# Designing a minibinder for a phage-related protein

The target is a phage-related protein from Pseudomonadota.

Target sequence: MKKLQAKFYRTQGGIEPAREFLKELDPLDRKTVGADVATVEFGWPVGMPTCRPLGNGLWEVRSRISNGRIVRVIFCIADEAMVLLHGFVKKSQKTPKTDLDLAKSRKKEMEK

Starting binder: QKKKIHYTKEQKKRVKELKKEAKEALAKKDYEGAILAYAELISIANEAGDNSGAYAAKREQAFSKVFKPKNGVIAFLMN

In silico complex, binder last:
Amino acid sequence: MKKLQAKFYRTQGGIEPAREFLKELDPLDRKTVGADVATVEFGWPVGMPTCRPLGNGLWEVRSRISNGRIVRVIFCIADEAMVLLHGFVKKSQKTPKTDLDLAKSRKKEMEK
Amino acid sequence: QKKKIHYTKEQKKRVKELKKEAKEALAKKDYEGAILAYAELISIANEAGDNSGAYAAKREQAFSKVFKPKNGVIAFLMN
């Protein structure tokens, strides 16, 4: 049975930033991300290589999409929800500090 | 020129183990177990530069046996 329910983080203004990012992907690439997210929903708790812990209650799921690109989605766990905080295309092997800080900020905002 | 596919000795061993796990899971209709095995196979294939998509297709087949998303995040992503 499914262990988590994926949800998009929503700002106070009603924007779901990860949804907006993923919306811009080609349909087949978006489906690939969907399959990887669904795998986390079923398999939680699941570690490397499927999910990478980033510290501070943050996790990352990676999806290889068209043209050799890698989409990274940073999420946190709230109750039984997998809350998708931030999505981006890989520019380096490490999660950039700016992307990590953004996810941290959104997690903190969500928790108030 | 296409990138050369390269599985390490350790990856080849793990692939063999995971294919067996997936086969055994499917035989007893443990589609969740198959999905997890294929997910690790996909990750290994990605590391090795194997872009065939064979394990992703098998994972999709296993997903079709256990859920059909109607709404929410997964429906948005896979629809």

All the structures and binding effects described here come from computation, not from measurement.

## 1. L77M

With L77M, predicted binding stays about where it was. In the binder's fourth helix, Leu77 nestles among the target's Leu22, Arg30, Val33 and Gly34, and forms a backbone hydrogen bond with its Lys31. Methionine keeps all of this and also reaches target Val37. One flexible, greasy side chain seems to stand in for the other, and the starting design remains the baseline.

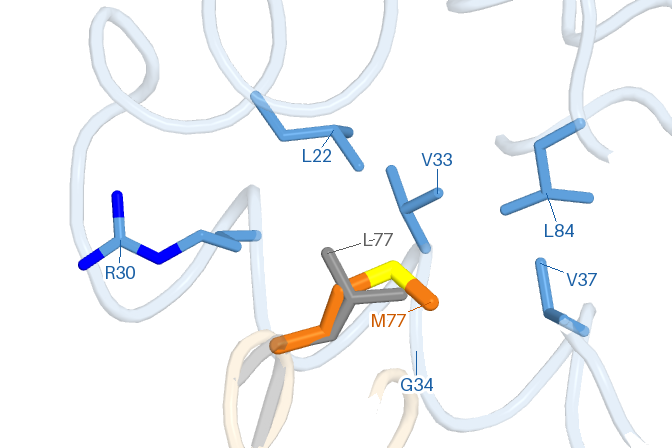
L77M, with the old side chain in gray, the new one in orange, and target residues including Leu22, Val33 and Val37 in blue. The close-ups each come from a single predicted structure, whose polar contacts are dashed; only those that persist from model to model count as bonds in the text.

## 2. V66Q

Against the baseline, the V66Q mutant ranks lower for predicted binding. Val66, in the binder's third helix, only grazes target Phe42, and glutamine finds no lasting contact at all. A small hydrophobic group may suit the edge of that aromatic ring better than a polar amide does. Valine stays.

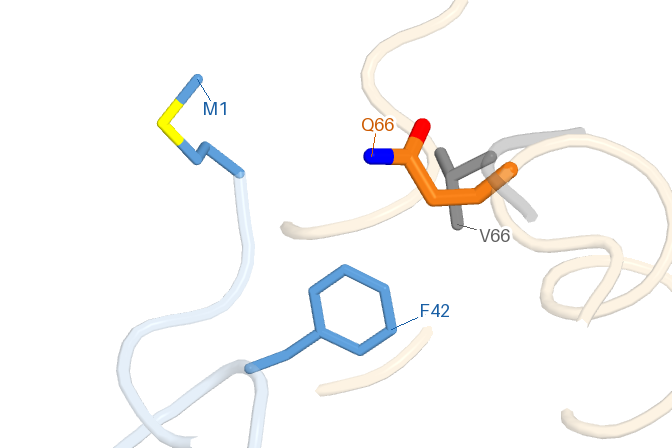
V66Q beside the target's Met1 and Phe42.

## 3. A39R

Introduce A39R and you get a steep decline in predicted binding. Ala39, in the binder's second helix, sits just within reach of target Thr39. With arginine there, the binder cannot be placed reliably on the target. The likely explanation is that a space suited to a methyl group cannot take a long, charged side chain, and the change is dropped.

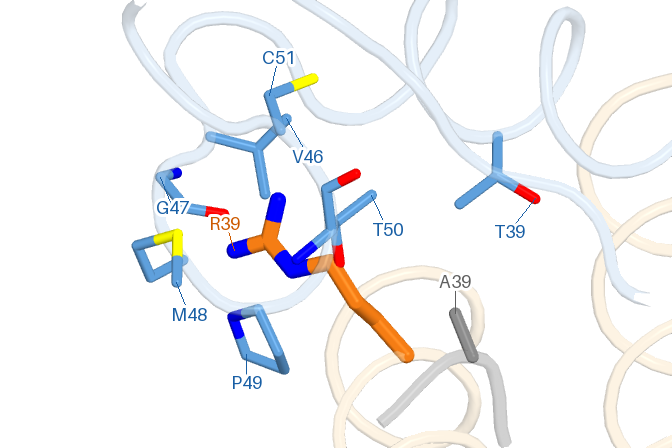
A39R laid onto the baseline's pose, near target Thr39, Val46, Pro49 and Thr50.

## 4. I35A and R59K

The expected effect of I35A with R59K on affinity is strongly detrimental. Ile35, in the binder's second helix, only brushes target Thr39. Arg59, in its third, lies against target Ala35, forms a salt bridge with Asp36 and hydrogen-bonds to Thr39. The mutant has no dependable binding position and is set aside. Lysine keeps the charge but lacks arginine's broad hydrogen-bonding tip, which may matter, although either change could be responsible.

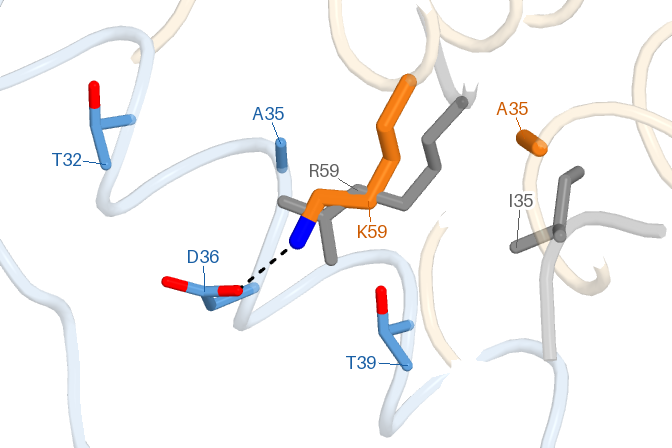
R59K and I35A with the target's Thr32, Ala35, Asp36 and Thr39.

## 5. I74S

After I74S, predicted affinity for the target is improved. Ile74, in the binder's fourth helix, rests against the target's Val37, Ala38 and Glu41. Serine gives up that packing and hydrogen-bonds to Glu41, while binder Phe67 gains contact with target Lys2. A hydroxyl is plausibly a better neighbor for the glutamate's charge than a hydrocarbon is. This mutant becomes the baseline.

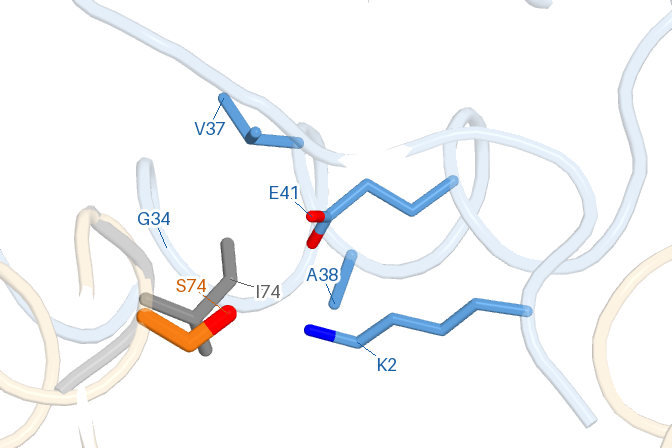
I74S facing target Val37, Ala38 and Glu41.

## 6. E40L and L77Y

With E40L and L77Y, computed binding goes down sharply. In the binder's second helix, Glu40 lies against target Pro49, whereas leucine only skims that loop. Tyrosine at binder position 77 keeps contact with target Gly34 but loses Leu22, Val33 and the backbone bond to Lys31. Since methionine is tolerated here, the rigid ring may fit poorly, though the pairing leaves the cause uncertain. Neither change is kept.

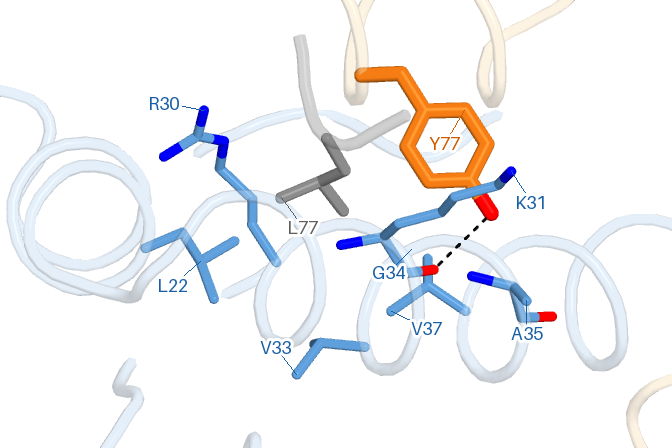
L77Y among target residues including Leu22, Lys31, Val33 and Gly34.

## 7. E32D and A39L

Set beside the baseline, the mutant with E32D and A39L ranks far lower for predicted binding. Glu32, in the binder's second helix, hydrogen-bonds to the backbone of target Met1 and touches Phe42. The mutant yields no trustworthy complex and is discarded. Aspartate may be too short for that bond, while leucine, like arginine before it, may overfill binder position 39.

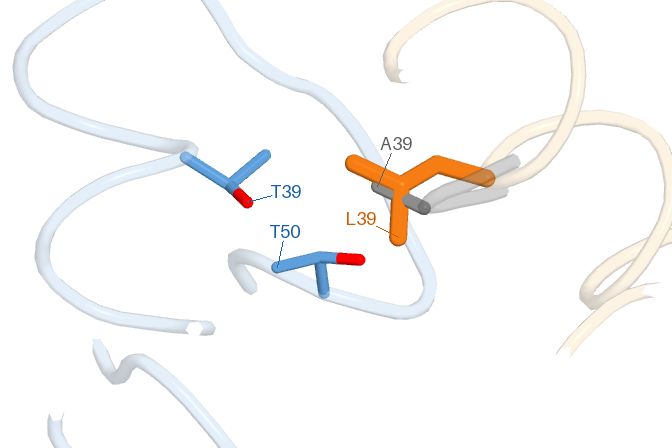
A39L next to the target's Thr39 and Thr50.

## 8. E32R and S43H

Make E32R and S43H together and you get an improvement in modelled binding. Binder Arg32 hydrogen-bonds to the backbone of target Phe42 as well as Met1, despite approaching the like-charged Lys3. Farther along the second helix, His43 keeps serine's contact with target Pro49 and extends to Thr50. The longer reach of either side chain could account for the gain, and both enter the baseline.

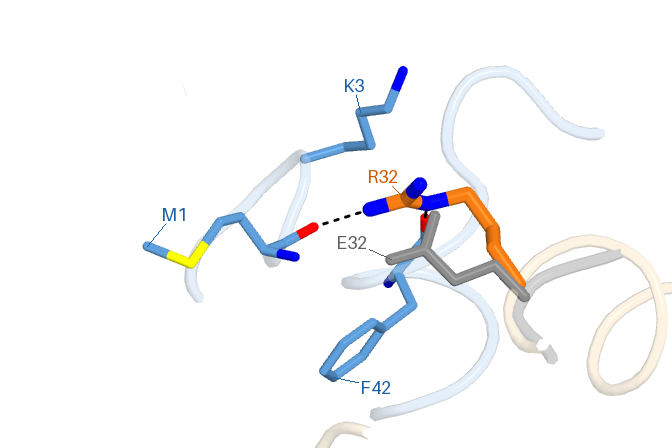
E32R with target Met1, Lys3 and Phe42.

## 9. E47T and R59A

The predicted effect of E47T with R59A is severely detrimental to affinity. Glu47, in the binder's second helix, has only glancing contact with target Pro49 and Arg52, and threonine holds on to neither. Binder Ala59 loses arginine's bonds to target Asp36 and Thr39 and ends up at Leu28 as the whole binder shifts. This suggests that Arg59 helps fix the binder's position, although it is not changed alone. The baseline stands.

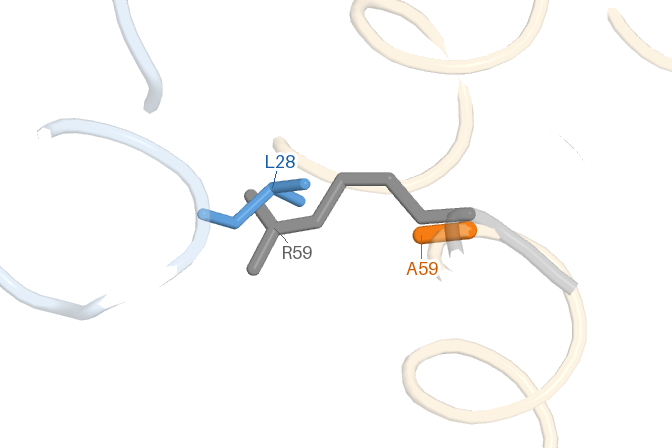
R59A near target Leu28, with the old binder laid onto the new pose.

## 10. R32V and F67W

Following R32V and F67W, computed affinity is improved. Binder Val32 gives up arginine's hydrogen bonds but still touches target Phe42, and no longer puts a positive charge beside Lys3. In the loop after the binder's third helix, Trp67 keeps phenylalanine's contacts with target Lys2 and Phe42 and adds Ala38. Less repulsion, a broader ring or both may be at work. Both changes carry forward.

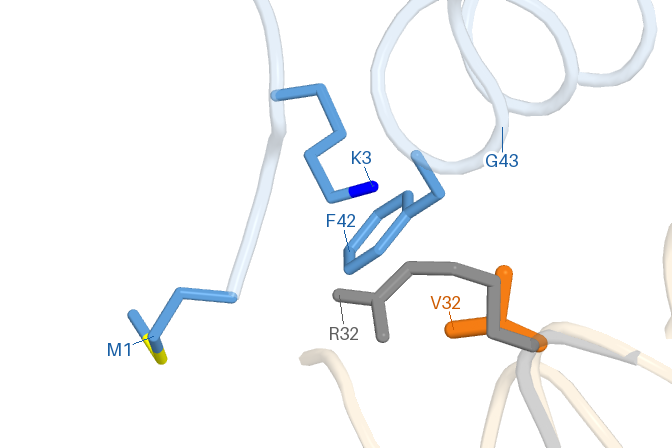
R32V beside the target's Met1, Lys3, Phe42 and Gly43.

## 11. E40Q and F63I

With E40Q and F63I, predicted binding falls a long way. Binder Gln40 still meets target Pro49. In the binder's third helix, however, Phe63 spans target Ala38, Thr39 and Phe42, whereas isoleucine reaches only Ala35. Binder Trp67 also loses its hold on target Ala38. The contacts point toward the missing ring as the likelier cause without proving it, and both changes are left behind.

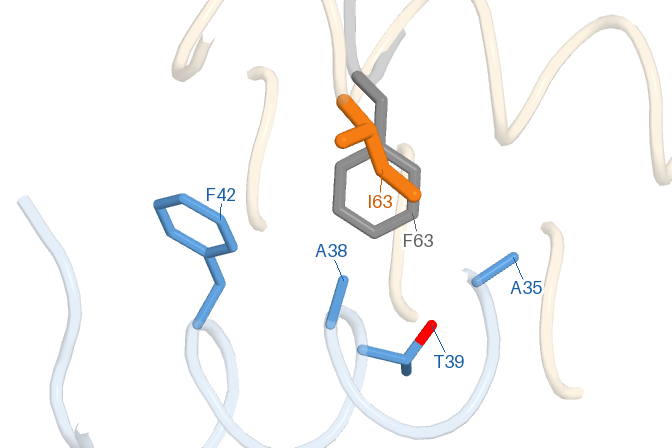
F63I over target Ala35, Ala38, Thr39 and Phe42.

## 12. N46K

Compared with the baseline, N46K ranks about equally for predicted binding. Asn46, in the binder's second helix, leans on target Arg64. Lysine keeps that contact and adds a hydrogen bond to the arginine's backbone, while binder Glu47 forms a salt bridge with its side chain. The richer contacts do not explain the flat result. Asparagine is retained.

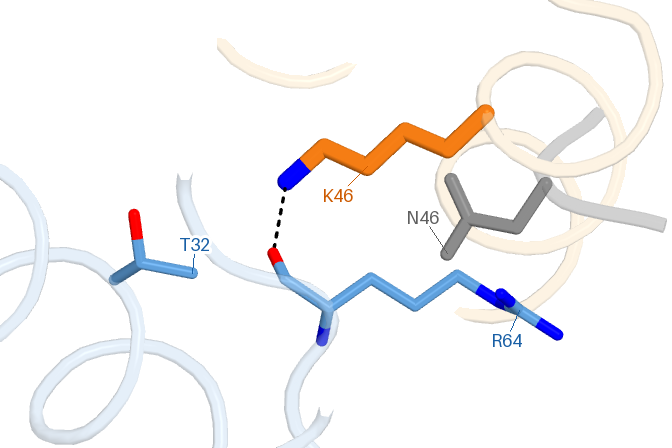
N46K with the target's Thr32 and Arg64.

## 13. I35M

Introduce I35M and the result is a decline in expected binding. Binder Ile35 now sits snugly against target Thr39, and methionine trades that contact for Phe42. Other binder residues gain contacts, so the picture is mixed, but isoleucine's compact, branched shape may fill the space beside the threonine better. The baseline keeps Ile35.

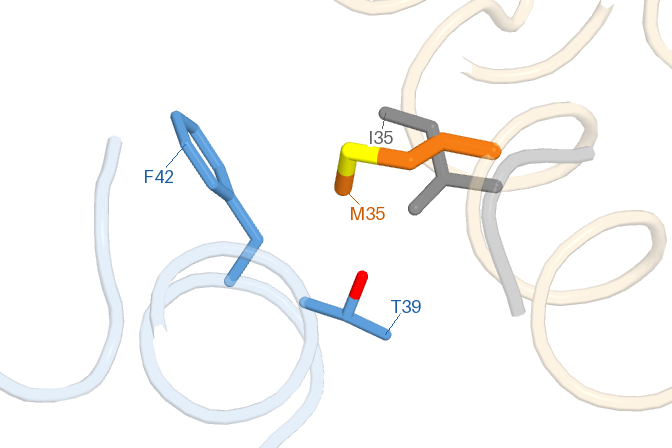
I35M near target Thr39 and Phe42.

## 14. L36Y and F63N

The modelled effect of L36Y with F63N on affinity is heavily detrimental. Leu36, in the binder's second helix, lies against target Gly43, where the lack of a side chain allows a close approach. Tyrosine may be too bulky there, while asparagine removes the ring that covers target Ala38, Thr39 and Phe42. No convincing complex emerges to separate these explanations, and the pair is rejected.

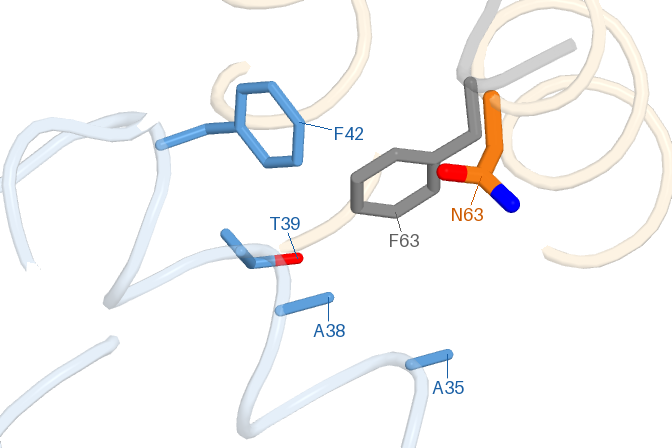
F63N laid onto the baseline's pose, with target Ala35, Ala38, Thr39 and Phe42.

## 15. L36E

After L36E, predicted affinity is greatly reduced. Replacing the leucine that covers target Gly43 is enough by itself to leave the binder's placement uncertain. Burying a carboxylate without a partner is costly, so this spot probably favors a nonpolar side chain of about leucine's size. Leu36 remains in the binder.

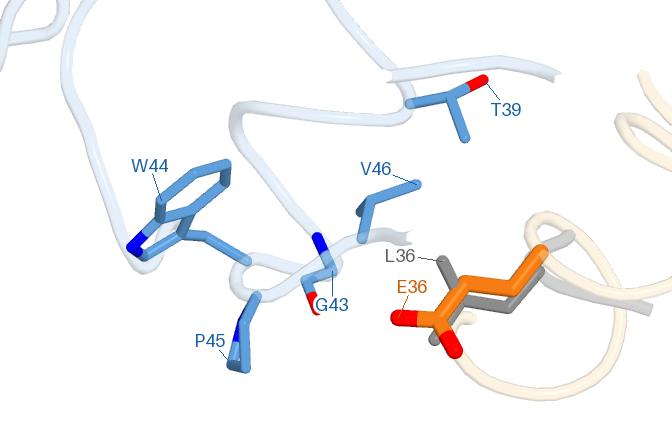
L36E with target Thr39, Gly43, Trp44, Pro45 and Val46.

## 16. A39H and V73F

With A39H and V73F, modelled binding drops steeply. Binder His39 presses against target Asp36, Thr39 and Thr50, where alanine makes little contact. In the binder's fourth helix, Val73 lies along the target's Ala6, Lys7 and Phe8; phenylalanine loses Lys7 but reaches Val37 and Leu84. The added contacts may reflect crowding, which would fit the other enlargements of binder Ala39, though Phe73 could contribute too. Neither is adopted.

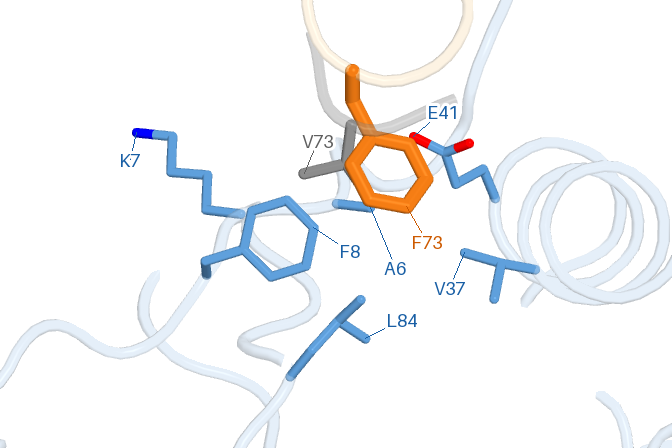
V73F among target residues including Ala6, Phe8, Val37 and Leu84.

## 17. N46S

Ranked against the baseline, N46S comes out lower for predicted binding. Serine makes a hydrogen bond to target Arg64 but gives up asparagine's packing against it. Lysine preserves that packing and is tolerated, so enough length to lie alongside the arginine may count for more than a hydrogen bond. The binder keeps Asn46.

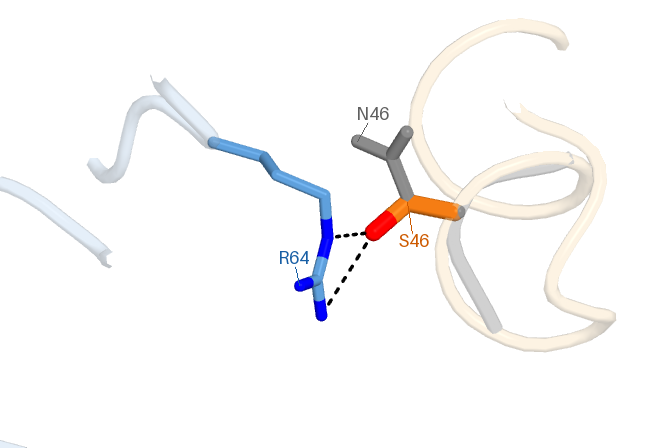
N46S beside target Arg64.

## 18. E40V and F76I

Introduce E40V and F76I and you get essentially no shift in predicted binding. Binder Val40 maintains the contact with target Pro49. Phe76, in the binder's fourth helix, spreads across target Phe8, Arg19, Lys23 and Arg30, while isoleucine merely brushes Phe8 and Arg19. Either the ring contributes less than its contacts suggest or the valine makes up for its loss. The baseline is unchanged.

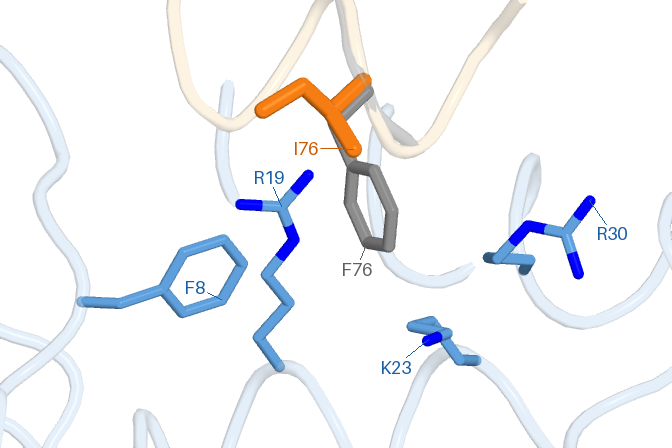
F76I with the target's Phe8, Arg19, Lys23 and Arg30.

## 19. V32A and F63Y

The expected effect of V32A with F63Y on affinity is detrimental. Binder Ala32 hardly reaches target Phe42. Binder Tyr63 keeps a ring against target Ala38 and Phe42 and adds hydrogen bonds to Ala35 and Thr39. Those bonds may not repay the cost of burying a hydroxyl, or the lost valine contact may outweigh them. Neither change is carried forward.

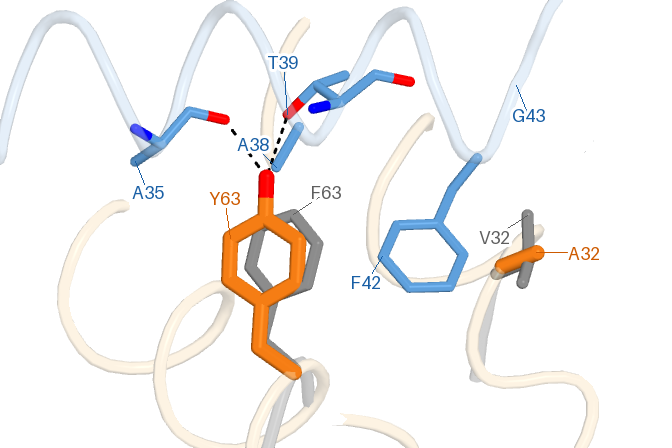
F63Y and V32A with target Ala35, Ala38, Thr39, Phe42 and Gly43.

## The final design

The best design is mutant 10, which differs from the start by E32V, S43H, F67W and I74S. It is predicted to bind far better than the starting binder, and its interface is modelled with confidence.

Final binder: QKKKIHYTKEQKKRVKELKKEAKEALAKKDYVGAILAYAELIHIANEAGDNSGAYAAKREQAFSKVWKPKNGVSAFLMN

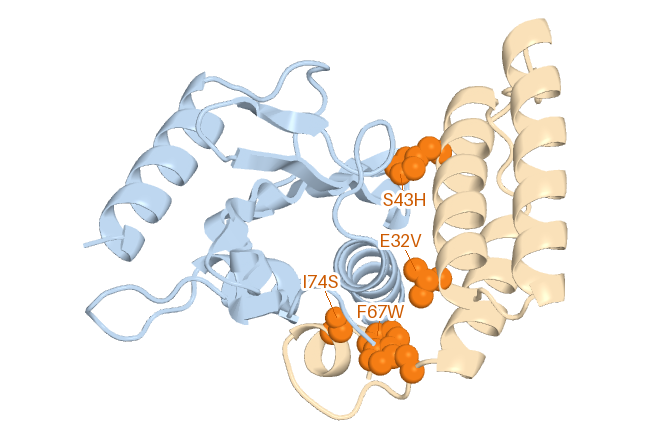
The final complex, with the target in pale blue, the binder in pale orange and the side chains that differ from the start as orange spheres.

## What this target wants from a binder

The predictions favor a close hydrophobic fit around the target's Ala38, Thr39, Phe42 and Gly43. The binder supplies it with Ile35, Leu36 and Val66, each supported by a single change, and with Phe63, whose replacements all fare worse but always come paired. Val32 and Trp67 are favored together at the edge of this patch.

Polar partners are favored where the target is charged. Binder Arg59 pairs with target Asp36 and Thr39, and binder Glu60 with target Lys31, although that glutamate is never varied. The clearest single gain comes from a small hydroxyl side chain, Ser74, facing target Glu41.

On one flank, the binder's Val73, Phe76, Leu77 and Met78 provide nonpolar cover, with methionine acceptable at 77. On the other, its Glu40 and His43 meet target Pro49, and position 46 seems to need enough length to lie against target Arg64.

The predictions argue against enlarging binder Ala39, putting an acid at 36 or a polar amide at 66, and, less directly, against replacing Arg59 or Phe63 or placing tyrosine at 77. Extra contacts alone are a poor guide: what they favor is a side chain whose size and polarity match its patch of the target.